# Editing a minibinder against Actinomyces acylphosphatase

The target is acylphosphatase from Actinomyces: MNIFSRLRGSGSAPGSSPAASDPDAPAGAGMRTIRALVSGQVQGVGFRWYCTEEAQRLGLVGRVSNLPDGDVKVLAQGPADAVSQLVAWLHHGSRWARVDDVRLTELPPGSLTQSDFRPGN

The starting minibinder is: MKSIIEKTLEKLLEVYLKISDLKEREKEYKKIFKKYLKKAKNEKELKKVKKLKEVFLDNWKDFIQKEYFIEFLEKLYKKFD

Co-folded model of the target and the binder:
Amino acid sequence: MNIFSRLRGSGSAPGSSPAASDPDAPAGAGMRTIRALVSGQVQGVGFRWYCTEEAQRLGLVGRVSNLPDGDVKVLAQGPADAVSQLVAWLHHGSRWARVDDVRLTELPPGSLTQSDFRPGN
Amino acid sequence: MKSIIEKTLEKLLEVYLKISDLKEREKEYKKIFKKYLKKAKNEKELKKVKKLKEVFLDNWKDFIQKEYFIEFLEKLYKKFD
Repeated sequence: MNIFSRLRGSGSAPGSSPAASDPDAPAGAGMRTIRALVSGQVQGVGFRWYCTEEAQRLGLVGRVSNLPDGDVKVLAQGPADAVSQLVAWLHHGSRWARVDDVRLTELPPGSLTQSDFRPGN
Repeated sequence: MKSIIEKTLEKLLEVYLKISDLKEREKEYKKIFKKYLKKAKNEKELKKVKKLKEVFLDNWKDFIQKEYFIEFLEKLYKKFD
């Protein structure tokens, strides 16, 4: 089975568009650190990978993990505007996901120790 | 002509289609990457296969249906080829 033949000849890297620039980001927009609990049909559909790709594009640090109850937990830290963009993304999720709710908790700024954004366990 | 990335992804798909046991899938995926890391012809190809290995092994369990897995492989092809 050769499922990639229609993709041959594309010379550009997929999905590498720059993050949306916001030249009007609020002055003094500080760092935000959040925990988001995402419910719905969000596990087994690649949510962690797509979330990781979005968070990395936005320059955020943190982790995205599947929880035993079927929710996805997102820890994210970075510039307030970038965190807000990730939160907006979480309400829609990846193509195959159905996001029913995003429960957001603000954490003390700087409370995450991660230096990158990766899928967790 | 098939690149090293395309060849690797085709073998990963063959494993998904032939093997349903998750532990056996993981073993076969790791064997595929070991093979293609050895087949890389230069440093550029080697870096690509190493990055593909990292992303695939971190995420493959999250794609539980065939159409999700195929889309994941297509995204990896675009990302790394």

All structures here are predicted, and the binding outcomes are computed from their interfaces rather than measured.

## Trial 1

Would E10D in the binder disrupt binding to the target?

No, predicted binding looks undisturbed. In helix 1, E10 only grazes the target's F4, while the shorter D10 rests against it, and binder Y77 picks up a contact with target R8. The edit keeps the negative charge, and the added packing seems to matter little. The starting design remains the template, the best design so far, on which each trial builds.

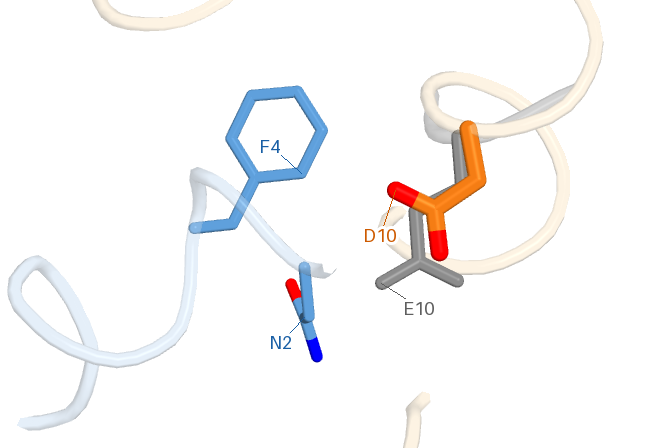
E10D beside target N2 and F4, with the old side chain gray, the new one orange and target residues blue. The close-ups each come from a single predicted structure, whose polar contacts are dashed; the text counts only contacts that most of the models share.

## Trial 2

If we make E74W+Y77W, do we lose affinity?

Yes, predicted affinity falls sharply. In helix 4, position 74 trades the target's L7 for F4, R8 and S12, and position 77 moves from target F4 to N2. Elsewhere, binder D58 and K79 lose their salt bridges to target R118 and E53, and binder K75 leaves target W49. The bulky rings may gain their N-terminal contacts at the expense of the rest of the interface. Neither edit is kept.

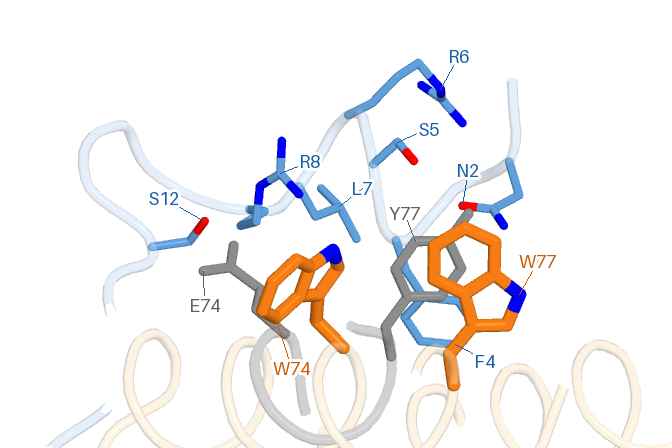
E74W+Y77W among target N2, F4, L7, R8 and S12.

## Trial 3

Which better describes I64T+Y77F: a stronger binder than the template, or a weaker one?

A much stronger one, by prediction. In the binder's loop, T64 keeps the packing and backbone hydrogen bond that I64 makes with target G44, and its hydroxyl adds a bond to that glycine's backbone. F77 gives up the tyrosine's contact with target F4 and finds no stable partner in this model. The new hydrogen bond is a plausible cause, though the edits are not tested apart. Both enter the template.

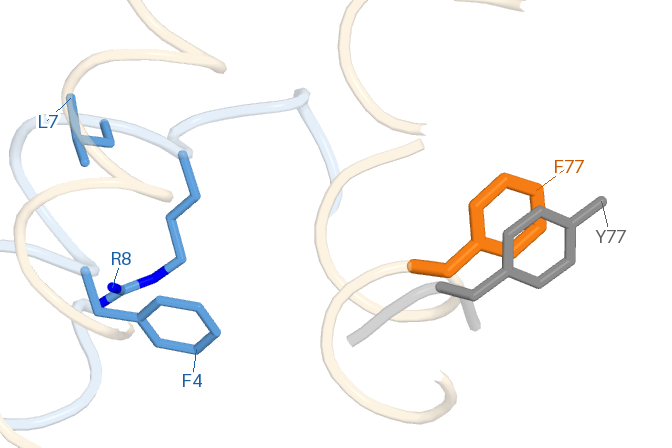
Y77F with target F4, L7 and R8.

## Trial 4

Would Y68M+F72W disrupt binding to the target?

No, it enhances predicted binding. Both helix 4 positions keep their partners: 68 lies against target V45 and W96, and 72 against target W49. Binder L76 now also reaches W49, and binder K79 adds packing with target E53. A flexible methionine and a broader ring may fit this hydrophobic surface more closely. The pair is carried forward.

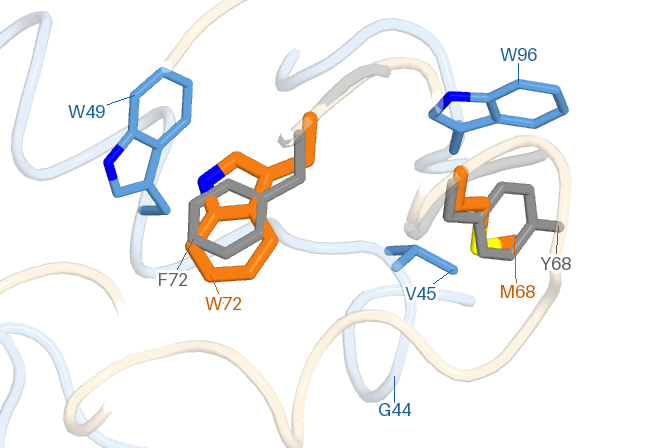
Y68M+F72W with target G44, V45, W49 and W96, the old binder laid onto the new pose.

## Trial 5

If we make W72Y, do we lose affinity?

Yes, computed affinity falls. Either ring touches the target's W49, so the contacts alone do not explain the drop. Tryptophan's larger, less polar face probably covers W49 better than tyrosine's does. The template keeps W72.

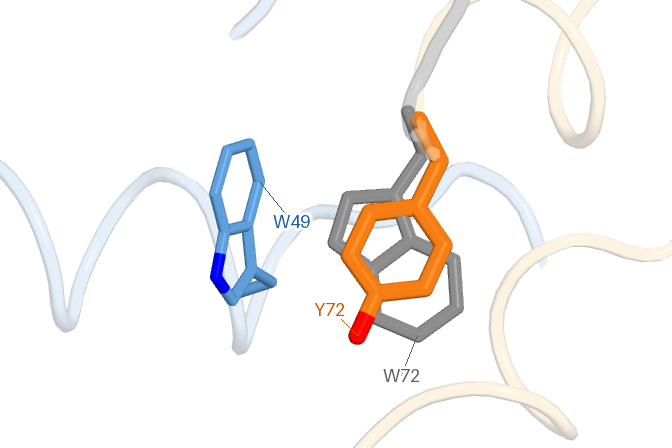
W72Y beside target W49.

## Trial 6

Is L9M+D62V a stronger binder than the template, or a weaker one?

It is predicted to be far weaker. Binder L9 normally touches target F4. D62, in helix 3, pairs its backbone with target V45 and G46, forms a salt bridge with R48 and hydrogen-bonds to N66. The variant cannot be placed reliably on the target, so its contacts are unknown. Valine cannot make aspartate's polar side-chain bonds, which makes D62V the likelier cause. Both edits are dropped.

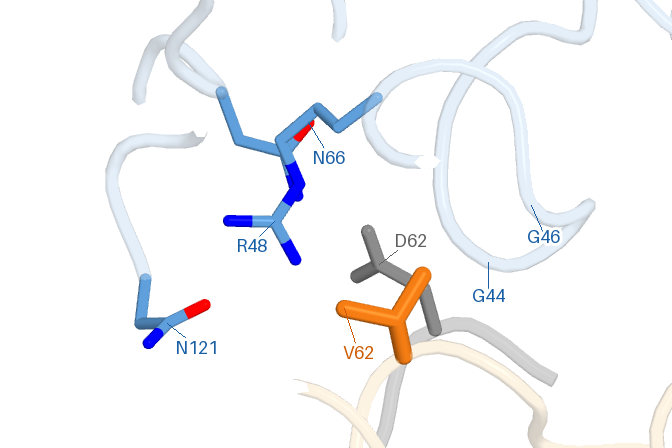
D62V with target G44, G46, R48, N66 and N121.

## Trial 7

Would V55S disrupt binding to the target?

No, modelled binding is about the same. In helix 3, V55 hardly reaches the target's W49, whereas serine hydrogen-bonds to it. Binder L13 also meets target M1. The new bond may only repay the cost of taking the hydroxyl away from water. The template retains V55.

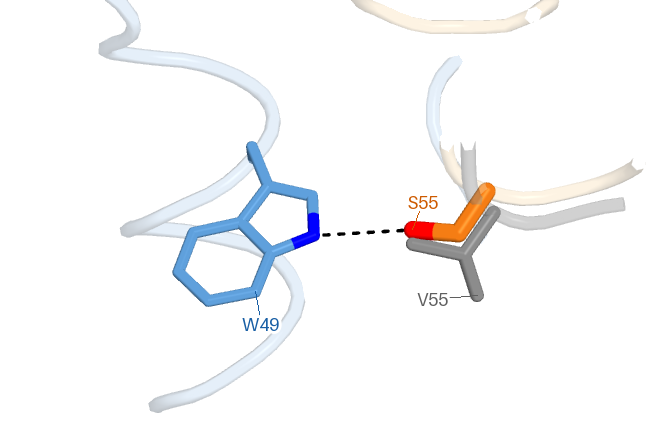
V55S next to target W49.

## Trial 8

If we make E71N+E74T, do we lose affinity?

No, predicted affinity is kept. Binder E71 has a salt bridge to target R95 and a hydrogen bond to W96. N71 loses these, but still leans on W96 and bonds to target Y50. T74 keeps target L7 while letting go of F4. These helix 4 charges appear dispensable, at least with these replacements. The template is unchanged.

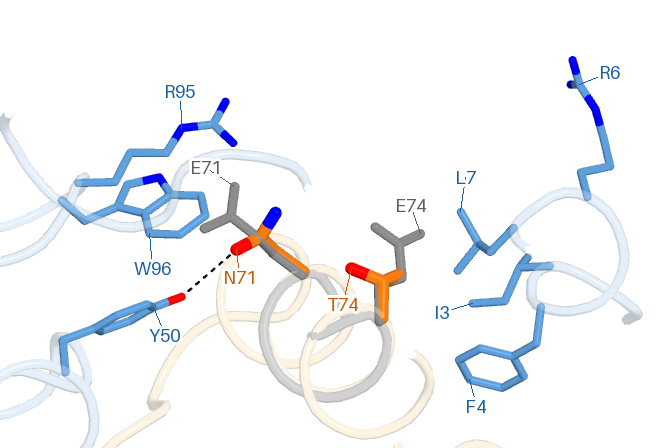
E71N+E74T with target F4, L7, Y50, R95 and W96.

## Trial 9

Which better describes F63L+F77W: a stronger binder than the template, or a weaker one?

A much weaker one in the prediction. The loop's F63 spans target G46, W49 and Y50, but leucine reaches only G46. F77, which in the current template touches target F4, L7 and R8, loses F4 on becoming tryptophan. Binder I70 gains target I3, while binder E6 and D62 lose their links to target F4 and N66. Lost aromatic packing at 63 is a reasonable explanation, though W77 may contribute. Neither edit is kept.

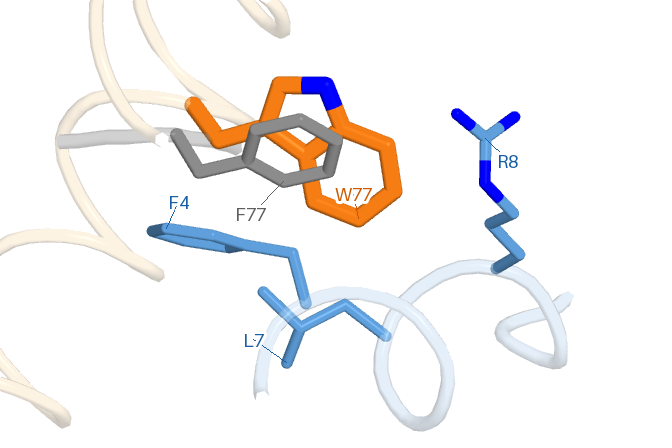
F77W with target F4, L7 and R8.

## Trial 10

Would E54Q+D62Q disrupt binding to the target?

Yes, predicted binding is severely disrupted. Both edits remove a negative charge from helix 3, costing position 54 its salt bridge to target R118 and position 62 its bridge to target R48. Q62 keeps the backbone pairing and bonds to the backbone of target R48 and W49, but loses N66. Binder E71 also stops packing against target W96. Neutral hydrogen bonds seem a poor substitute for charge beside these arginines. The template stands.

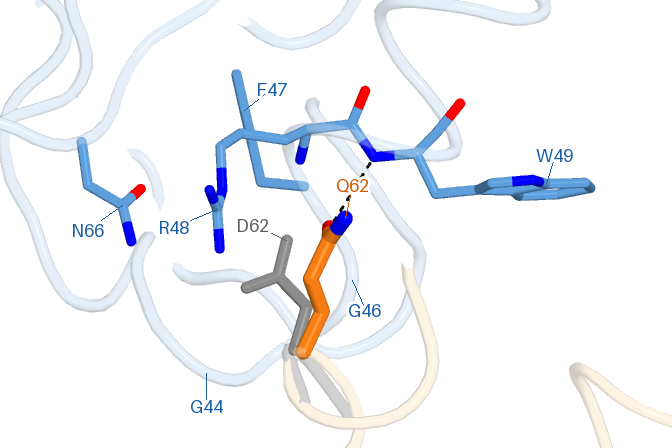
D62Q among target G46, F47, R48, W49 and N66.

## Trial 11

If we make T64E+E67V, do we lose affinity?

Yes, computed affinity falls steeply. E64 keeps the backbone pairing with target G44 but lacks threonine's side-chain bond to it, and binder D62 loses target N66. V67 touches target W96, as E67 does. This fits a role for the T64 hydroxyl in seating the loop, although valine's low helix propensity could also hurt. Both edits are discarded.

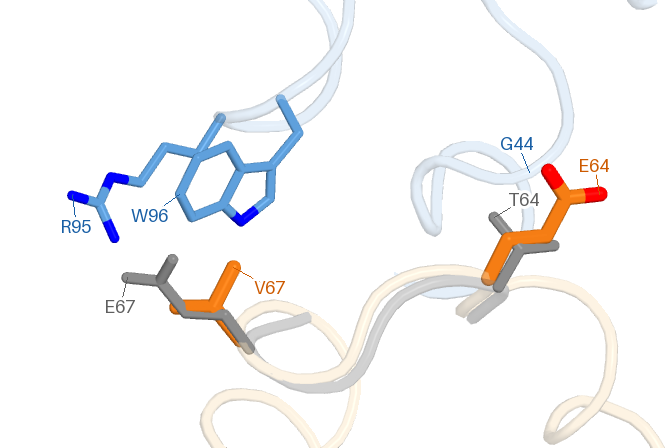
T64E+E67V with target G44, R95 and W96.

## Trial 12

Is D62N a stronger binder than the template, or a weaker one?

It is predicted to be far weaker. Asparagine is nearly the size of aspartate and preserves the backbone bonds to target V45 and G46, yet the R48 salt bridge and N66 hydrogen bond disappear. Binder E71 also loses its packing with target W96. Because this edit comes alone, it is the clearest sign that the carboxylate itself matters. D62 stays.

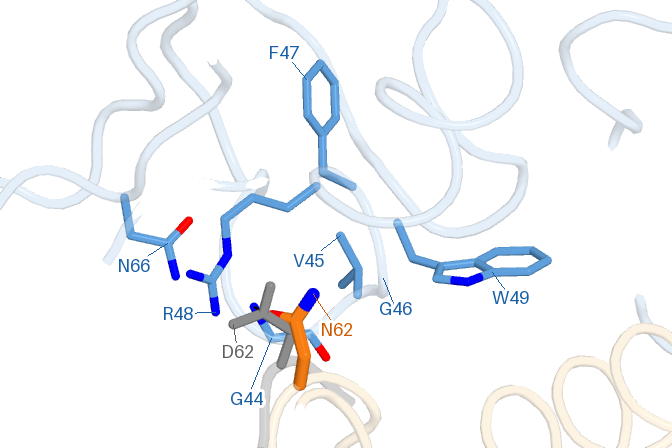
D62N with target V45, G46, R48 and N66.

## Trial 13

Would N59F disrupt binding to the target?

No, it enhances modelled binding. In helix 3, N59 touches only the target's W49, while phenylalanine also reaches R48, T52 and P119. Binder D58 gains a backbone hydrogen bond with R48 and packing with P119, and binder D62 settles against R48, though binder L13 leaves target I3. The ring appears to fill space that the small amide leaves open. N59F joins the template.

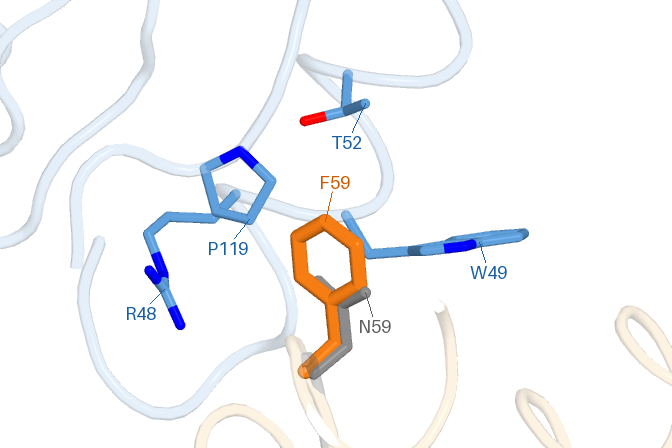
N59F among target R48, W49, T52 and P119.

## Trial 14

If we make D62E+K75E, do we lose affinity?

Yes, predicted affinity falls. E62 keeps the salt bridge to target R48, but exchanges N66 for the backbone of F47 and R48. Binder K75 lies along target W49 and Y50, whereas E75 hydrogen-bonds to both and packs only against Y50. Among other shifts, binder E54 loses its bridge to target R118. The longer acid at 62 may nudge helix 3 out of place, but its effect cannot be separated from the charge reversal at 75. The template is unchanged.

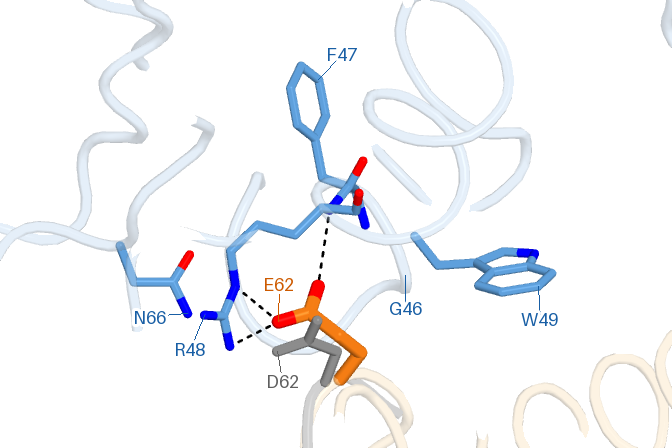
D62E with target G46, F47, R48, W49 and N66, the old binder laid onto the new pose.

## Trial 15

Which better describes M68Y+W72L: a stronger binder than the template, or a weaker one?

A weaker one, as modelled. Y68 still meets target V45 and W96, and L72 still meets W49. Binder V55 and F63 gain contacts, but along helix 4, E67 loses its packing and E71 its hydrogen bond with target W96, and K79 no longer packs against target E53. As in trial 5, a smaller side chain at 72 may cover W49 less well, though the restored tyrosine could share the blame. M68 and W72 remain.

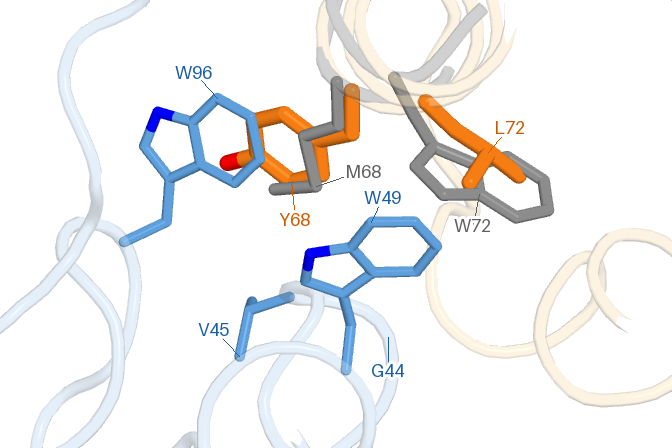
M68Y+W72L with target G44, V45, W49 and W96, the old binder laid onto the new pose.

## Trial 16

Would F59M+T64Y disrupt binding to the target?

Yes, binding is predicted to weaken. M59 holds target R48, W49 and P119 but misses T52. Y64 adds packing with target Q43 but lacks threonine's side-chain bond to G44. Binder D58 also loses target R118 and P119. Either edit could be responsible, and neither is kept.

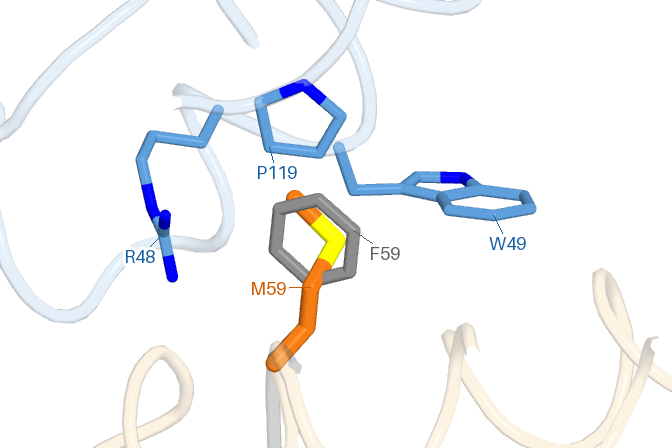
F59M with target R48, W49 and P119, the old binder laid onto the new pose.

## Trial 17

If we make F63I+E67Q, do we lose affinity?

Yes, expected affinity falls. Where F63 sits against target G46, W49 and Y50, isoleucine only brushes G44, V45 and G46. Q67 preserves the contact with target W96, and binder L13 regains target I3. As in trial 9, losing the ring is the likely cause, though neither trial isolates it. The template stays as it is.

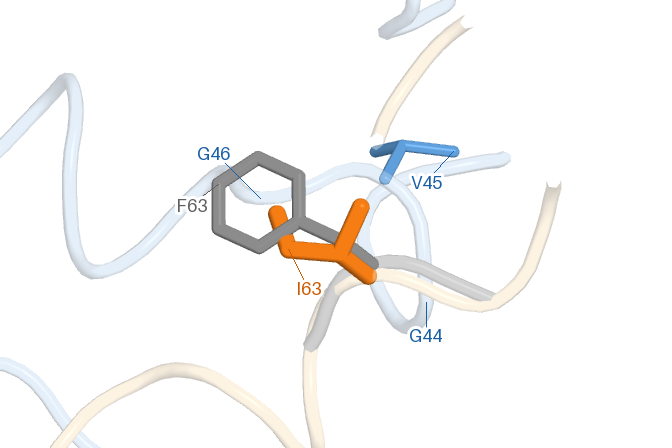
F63I near target G44, V45 and G46.

## What the target wants from a binder

The best design carries N59F+I64T+Y68M+F72W+Y77F and is predicted to bind far better than the start: MKSIIEKTLEKLLEVYLKISDLKEREKEYKKIFKKYLKKAKNEKELKKVKKLKEVFLDFWKDFTQKEMFIEWLEKLFKKFD

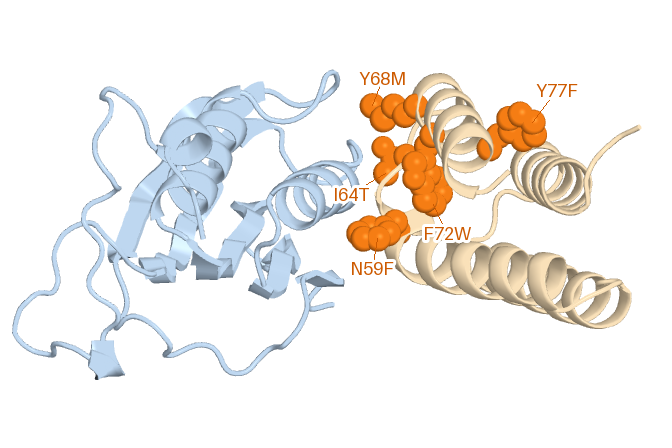
The final complex, with the target pale blue, the binder pale orange and side chains that differ from the start as orange spheres.

The predictions favor a precise polar anchor where the binder's helix 3 runs into the loop. Aspartate at 62 engages target R48 and N66, threonine at 64 offers a hydroxyl to target G44, and their backbones pair with the target's G44 to G46 stretch.

Around this anchor they favor large hydrophobic side chains: phenylalanine at 59 and 63 and tryptophan at 72, all against target W49, with methionine at 68 against target V45 and W96. Single edits support the choices at 59, 62 and 72, while those at 63, 64 and 68 rest on paired edits. At the edges, binder E54 and D58 complement target R118, and binder K79 complements target E53.

The predictions disfavor replacing D62, especially with a neutral residue, removing the ring at 59 or 63, exchanging T64, or shrinking W72. Both variants with tryptophan at 77, facing the target's N-terminal segment, also fare much worse, though each carries another edit. Binder positions 10, 55, 71 and 74 tolerate the small polar replacements tried, with no predicted gain.